# Fitting a nanobody to the strands and loops of a flavin reductase

A phenylalanine stood out in this site, an aromatic ring on a β-strand surrounded by largely polar loops. It belonged to the target, a flavin reductase family protein from an Oscillospiraceae bacterium, and the binder was a nanobody (VHH). Binding was never measured, and all structures and outcomes here were computed predictions.

Target sequence: MEINMALYSEYIEKAAEILPKGAFLTTFDGSKVNTMTIGWGTFGFQWGIPTAEVMVRQSRFTKEILDNSMEFTLTFPLDSSMQKELGGCGQKSGRDCDKIKEFNLTTVSAKEISTPVVACKGIAFECKVIAKTEMTTESTNPEVMDKWYKSGDLHTVYYAKVLACYELD

Starting nanobody: QVQLQESGGGLVQAGGSLRLSCAASGISISRFVMAWYRQTPGKQRERIAIIFRSGGINYVDSVKGRFTISRDDAKNTMYLQMNSLIPEDTAVYYCNLLRFAGPTLETFWGRGTQVTVSS

The two are predicted to dock like this:
Amino acid sequence: MEINMALYSEYIEKAAEILPKGAFLTTFDGSKVNTMTIGWGTFGFQWGIPTAEVMVRQSRFTKEILDNSMEFTLTFPLDSSMQKELGGCGQKSGRDCDKIKEFNLTTVSAKEISTPVVACKGIAFECKVIAKTEMTTESTNPEVMDKWYKSGDLHTVYYAKVLACYELD
Amino acid sequence: QVQLQESGGGLVQAGGSLRLSCAASGISISRFVMAWYRQTPGKQRERIAIIFRSGGINYVDSVKGRFTISRDDAKNTMYLQMNSLIPEDTAVYYCNLLRFAGPTLETFWGRGTQVTVSS
């Protein structure tokens, strides 16, 4: 599997600009496709490879799936047409509904992994988890703990190799 | 034209081992999710092991530590190594492959192979 580093650099620049508005984090458990909205993450270069890092609260359905499948896709919508769907997928649990059907999302097959890609005009990343860390109170700045984790439910951070990134139509 | 063929089943005494194979034709397995299911009479098929293209693997608790799922992409074959077998493992074992064709999840099954564990 080979990624074009020039395209990776271009796409992470765009993805970082979009991320505060929301992106789809998509997983597949072998039976059902699930998606959730994320607004936090990082892109980088670690272990000699291009990476993406996503944060998933330890209570979320997505964590259960991802700990087993060790893969995910990201979709960054390039325009505002998906904001209603992003809002809905951020509020509901895939434990309680089939979000793909409920929000009339379309998916397409991934190129490099099993997990499909939520389709829209946007940028897709296909990712293989290679490491994860559980955030702890002891390793987290008290200001961050106070602002974001007063009620607990810290994040698991997943470090993933980016296997493909490309524009969707 | 996708076909899955299980083999390696049979009669074994408790404590013994078997290795099941699932040979695929009409498709390269390297890009797809594959799984082993089992079914006893009167019960629904139960997924017991799953392997993702990325290398993610999961087992149900009843087989964890005793069964190992693997794939050999060059031979286009998935395996289930079954150790420390107990009578409760007696079932028909099915090979499963999942393929997305755009938004549609296509599901393929083998015909199954009987495993019987005697006390």

Numbering is sequential along each chain and follows no antibody scheme. In the starting model, that ring, target Phe28, touched binder Val33 in CDR1, Phe52 in CDR2, and Leu98, Phe100 and Leu105 in CDR3. CDR2 also made polar contacts, pairing Arg53 with target Glu112, Ser54 with Glu71, and Asn58 with Asn68. Each variant was made from the best design so far, called the template.

## Variant 1: F52T

Threonine in place of binder Phe52 gave a large predicted loss. The CDR2 ring had rested against target Phe28, Asp29 and Ser69, and without it the nanobody could not be placed reliably. A short, branched side chain probably could not span those separate stretches of chain.

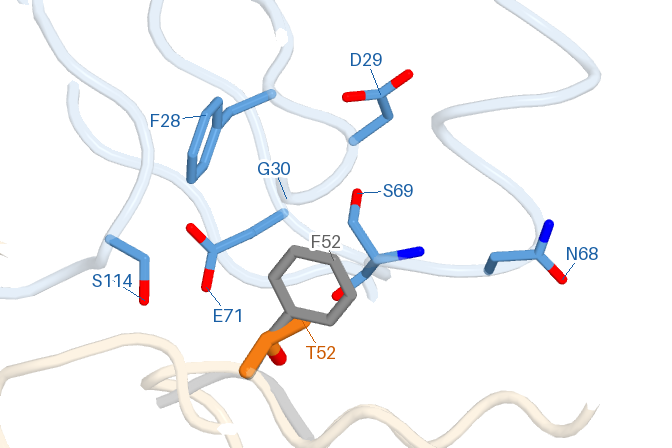
F52T laid onto the template's pose near target Phe28, Asp29 and Ser69, with the old side chain gray, the new one orange and target residues blue. Dashes in these pictures mark polar contacts in a single prediction; only those that persist from model to model count as bonds in the text.

## Variant 2: F100L

With leucine at CDR3 position 100, computed binding went down sharply. Binder Phe100 had lain against target Phe28, Val33 and Pro116, its backbone hydrogen-bonded to Ser109. The variant had no dependable pose, suggesting that this nonpolar patch needed more surface than leucine offered.

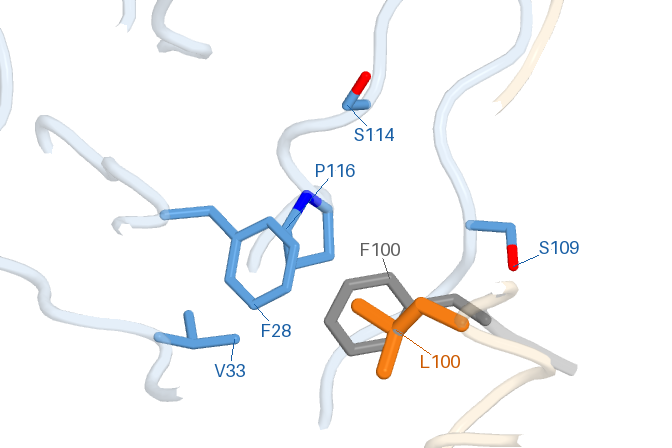
F100L with target Phe28, Val33, Ser109 and Pro116.

## Variant 3: F52L

Leucine at binder position 52 scored far below the template. No convincing complex replaced the one in which Phe52 met target Phe28, Asp29 and Ser69. Since leucine is also hydrophobic, the ring's size or flatness seemed to matter.

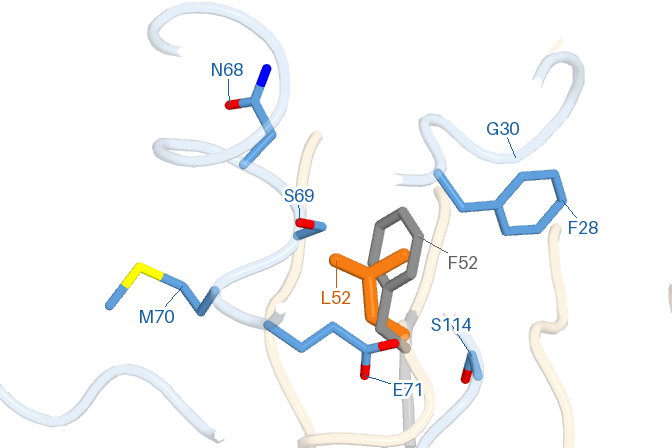
F52L overlaid on the template's pose, beside target Phe28, Gly30 and Ser69.

## Variant 4: L98K

Changing Leu98 in CDR3 to lysine brought a predicted gain, and this variant became the template. Leucine had touched target Phe28 and Gly30. Lysine kept only Gly30, which binder Phe52 now reached as well. Lysine can pack with its methylene groups while leaving its charge in water, which may have suited this polar loop, but no salt bridge appeared to account for the gain.

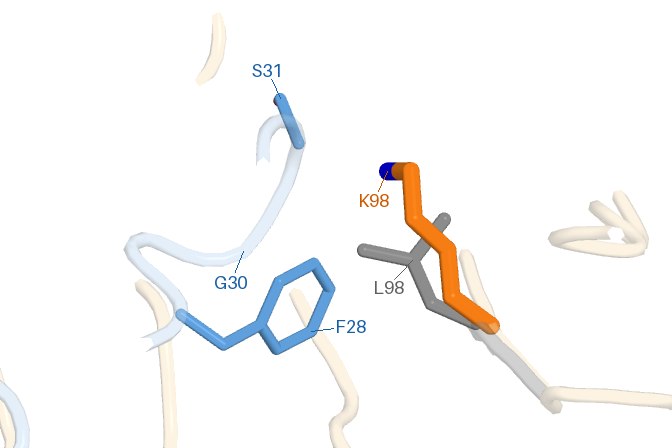
L98K next to target Phe28, Gly30 and Ser31.

## Variant 5: A101S

Serine for Ala101 in CDR3 left computed binding essentially level, and the template was kept. Both side chains only grazed target Ser109, so the added hydroxyl apparently found nothing useful to do.

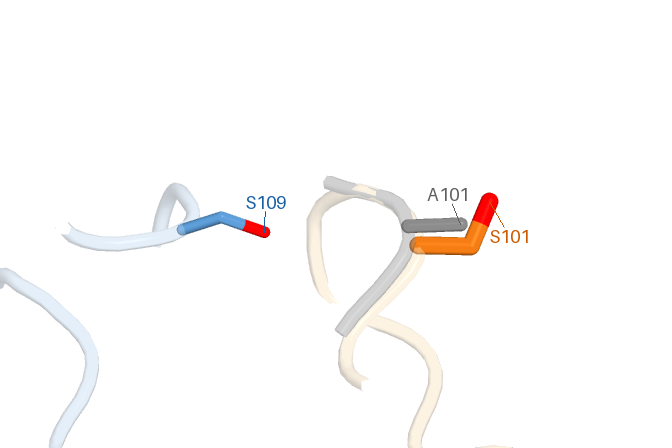
A101S beside target Ser109.

## Variant 6: G102S

Putting serine at CDR3 Gly102 was computed to be unfavorable. Glycine had skimmed target residues 107 to 109, whereas serine hydrogen-bonded to the Thr107 backbone and leaned on Val108. Binder Arg47 and Ile50 gained contacts too, but binder Ser54 lost its backbone hydrogen bond to target Lys128. That loss, or the loss of glycine's conformational freedom, may have outweighed the additions.

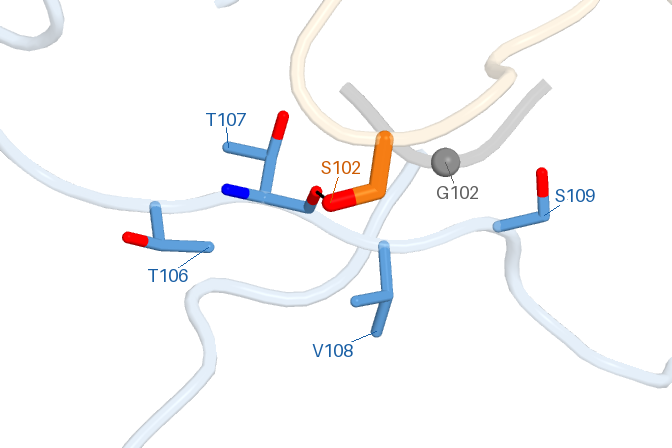
G102S along target Thr106, Thr107, Val108 and Ser109.

## Variant 7: F52I

Isoleucine at binder position 52 was expected to hurt badly. In this template Phe52 covered target Phe28, Asp29, Gly30 and Ser69, and the replacement left the docking uncertain. Isoleucine carries its bulk near the backbone and was presumably a poor stand-in for a flat ring.

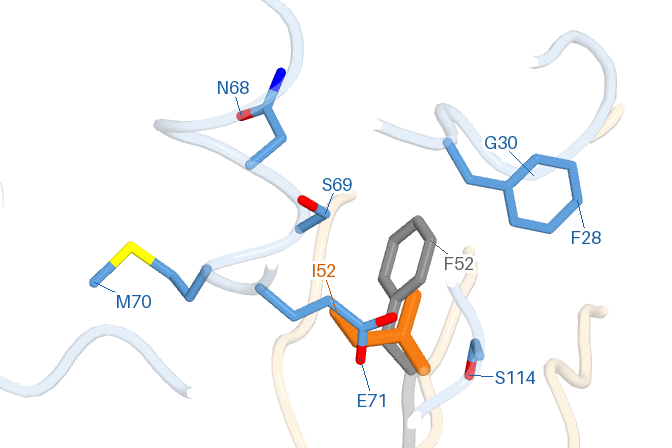
F52I superimposed on the template's pose, with target Phe28, Gly30 and Ser69.

## Variant 8: F52N

Asparagine at the same CDR2 position sent computed binding steeply down. The prediction gave no trustworthy arrangement from which to read new contacts. An amide is planar, but it was probably too small and polar to fill the space between target Gly30 and Ser69.

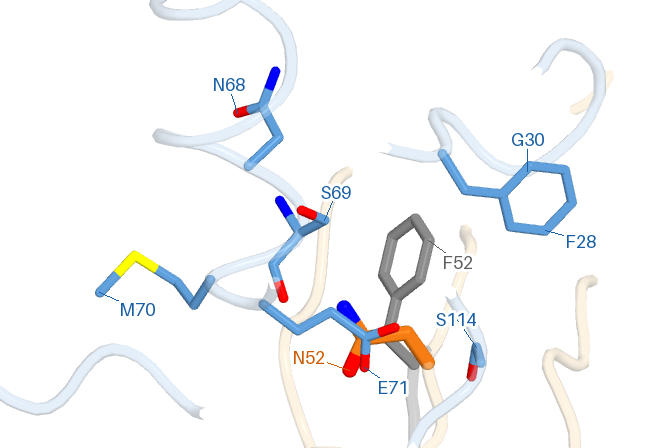
F52N placed in the template's pose among target Phe28, Gly30, Ser69 and Glu71.

## Variant 9: G56L

Replacing CDR2 Gly56 with leucine produced a large predicted loss. Glycine had sat just within reach of target Asn68, Ser69 and Met70, and with leucine there was no reliable binding mode. The bulky side chain may have crowded that segment.

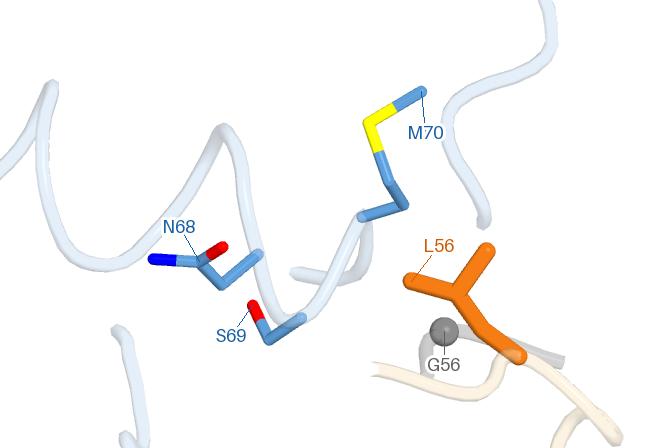
G56L facing target Asn68, Ser69 and Met70.

## Variant 10: G56T+A101R+P103S

Threonine at 56 in CDR2, with arginine at 101 and serine at 103 in CDR3, scored above the template, and all three were carried forward. Where glycine had hardly made contact, Thr56 hydrogen-bonded to the backbone of target Ser69 and nestled against Ser69 and Met70. Ser103 bonded to the backbone of target Thr107, which proline had only brushed. Arg101 found no lasting partner.

Elsewhere, binder Asn58 gained a bond to the target Asn68 backbone, while binder Phe52 left Phe28 and binder Ser54 lost backbone-mediated bonds with Ser69 and Glu71. The new hydroxyls were plausible contributors, but no single replacement could be credited. Position 56 evidently had room for a small polar side chain, at least in this combination.

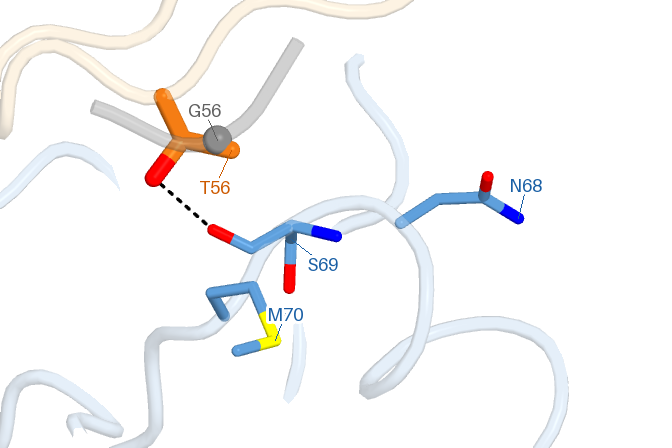
G56T with target Asn68, Ser69 and Met70.

## Variant 11: F52S

Serine at binder position 52 was computed to be strongly unfavorable. Phe52 had been lying on target Asp29, Gly30 and Ser69, and the variant could not be docked with confidence. The ring no longer packed against Phe28 in this template, so its value apparently went beyond that aromatic pairing.

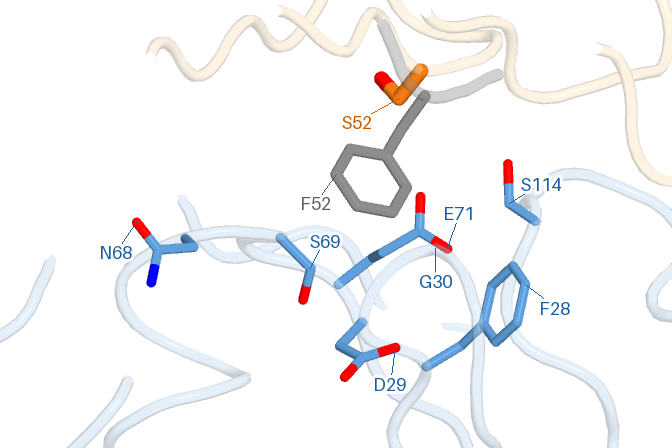
F52S laid over the template's pose, near target Asp29, Gly30 and Ser69.

## Variant 12: T56G+K98L+S103P

Returning binder positions 56, 98 and 103 to glycine, leucine and proline lowered computed binding. The hydrogen bonds from 56 and 103 to the backbones of target Ser69 and Thr107 disappeared, and position 98 traded Ser31 for Phe28. Binder Phe52 also regained Phe28, and binder Arg53 its salt bridge to Glu112, yet these did not compensate. With Arg101 retained, the result supported Thr56, Lys98 and Ser103 as a group.

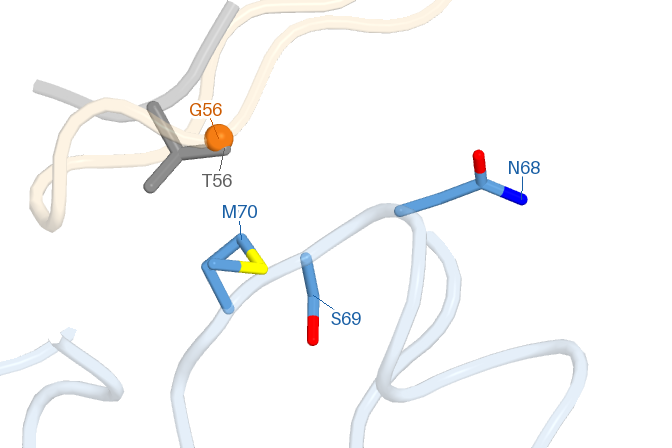
T56G beside target Asn68, Ser69 and Met70.

## Variant 13: I50Q

Glutamine for Ile50 in CDR2 scored below the template. Isoleucine had made only glancing contact with target Asp29 and Gly30. Glutamine hydrogen-bonded to the Asp29 backbone, and framework Arg47 added a bond to target Ser31. These contacts did not explain the loss, although isoleucine may have been supporting the nanobody's own packing.

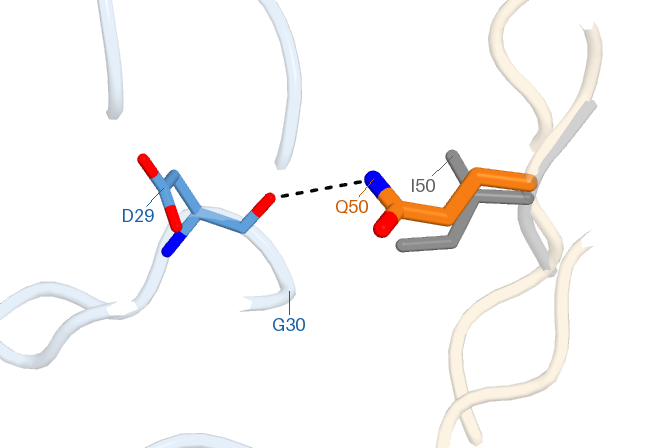
I50Q near target Asp29 and Gly30.

## Variant 14: F100L

On the current template, leucine at binder position 100 again gave a large predicted loss. This time the model could be interpreted: leucine kept target Val33, Pro116 and the backbone hydrogen bond to Ser109, but lost Phe28. That pointed to ring-against-ring packing as an important part of what Phe100 supplied.

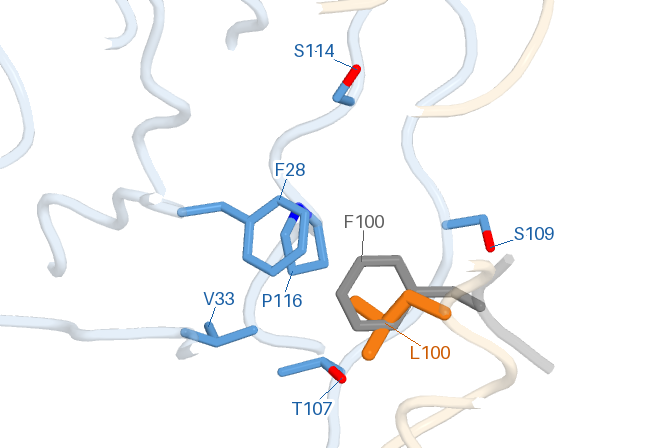
F100L among target Phe28, Val33, Ser109 and Pro116.

## Variant 15: F52T

Threonine at binder position 52, tried on the current template, drove computed binding far down. Removing the ring from target Asp29, Gly30 and Ser69 once more left the complex unresolved. The hydrogen bonds acquired elsewhere seemingly could not make up for it.

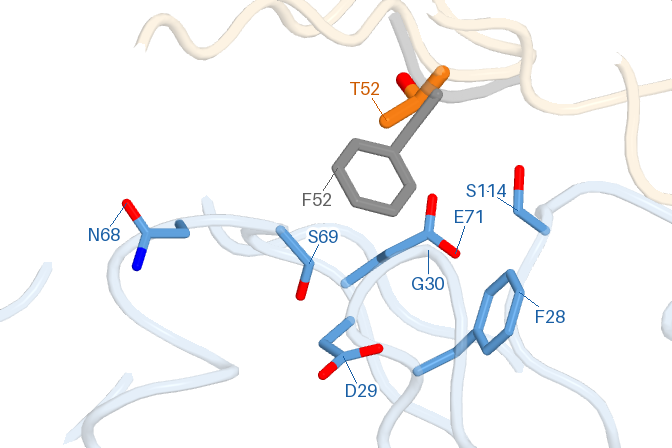
F52T set onto the template's pose, with target Asp29, Gly30 and Ser69.

## Variant 16: M34V

Valine in place of Met34 in CDR1 was expected to help, and it entered the template. Neither residue made a persistent contact with the target, so the effect was probably indirect, perhaps through the packing beneath the loops. Binder Ser54 engaged target Glu71 more fully, and binder Phe100 settled against Ser109. Meanwhile binder Val33 drew away from target Phe28, Lys98 from Ser31, and Asn58 from the Asn68 backbone.

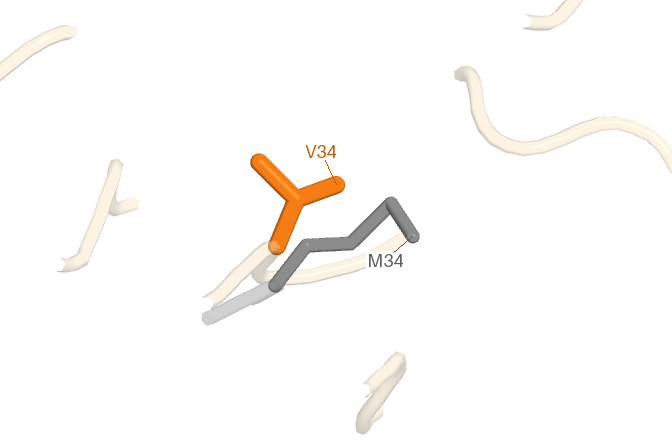
M34V, with no target residue near enough to be drawn.

## Variant 17: V33T

Threonine for the binder's Val33 in CDR1 was computed to be favorable and was kept. Valine had by now been only marginally in touch with target Phe28 and Ser114. Threonine, similar in shape but carrying a hydroxyl, hydrogen-bonded to Ser114. That bond may have helped seat the neighboring CDR2, where Phe52 now reached target Ser114, Arg53 bonded to the Ala110 backbone, and Ser54 met Ile113.

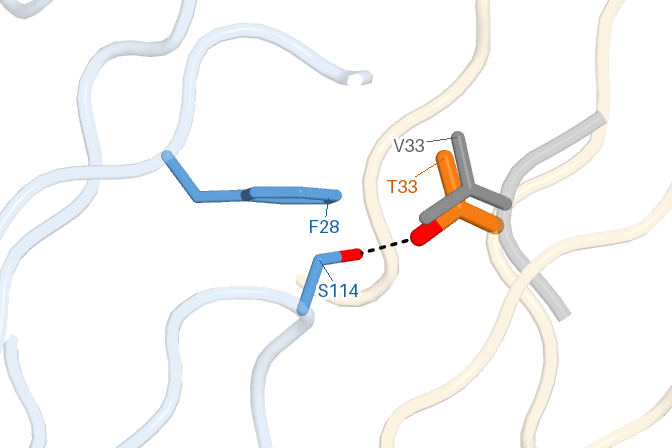
V33T with target Phe28 and Ser114.

## The resulting design: V33T+M34V+G56T+L98K+A101R+P103S

Variant 17 was the best design overall. It scored far above the starting nanobody, and its interface was predicted with confidence.

Final nanobody: QVQLQESGGGLVQAGGSLRLSCAASGISISRFTVAWYRQTPGKQRERIAIIFRSGTINYVDSVKGRFTISRDDAKNTMYLQMNSLIPEDTAVYYCNLKRFRGSTLETFWGRGTQVTVSS

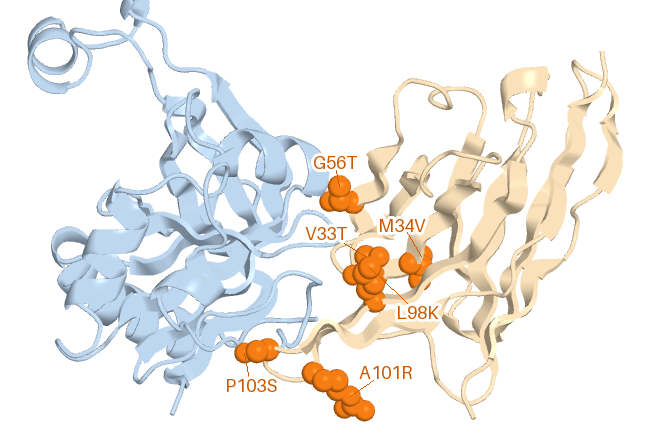
The whole final complex, with the target pale blue, the binder pale orange and side chains that differ from the start as orange spheres.

## What this target wanted from a binder

Above all, the predictions favored two phenylalanines on the binder. Phe100 covered the nonpolar patch of target Phe28, Val33 and Pro116, and Phe52 lay across Asp29, Gly30, Ser69, Glu71 and Ser114. Every smaller residue tried at either position brought a large predicted loss, though other aromatics went untested.

Around those rings, the models favored small hydroxyl side chains: Thr33 for target Ser114, and Thr56 and Ser103 for the backbones of Ser69 and Thr107, the latter pair assessed only in combinations. They also preferred lysine to leucine at binder position 98, and valine to methionine at 34. Binder Arg47, Arg53, Ser54 and Asn58 supplied further hydrogen bonds but were never varied.

The predictions argued against leucine at 56, serine for Gly102 and glutamine for Ile50. The last two each added a hydrogen bond to the target and still lowered computed binding, so a new contact alone was not enough reason to keep a replacement.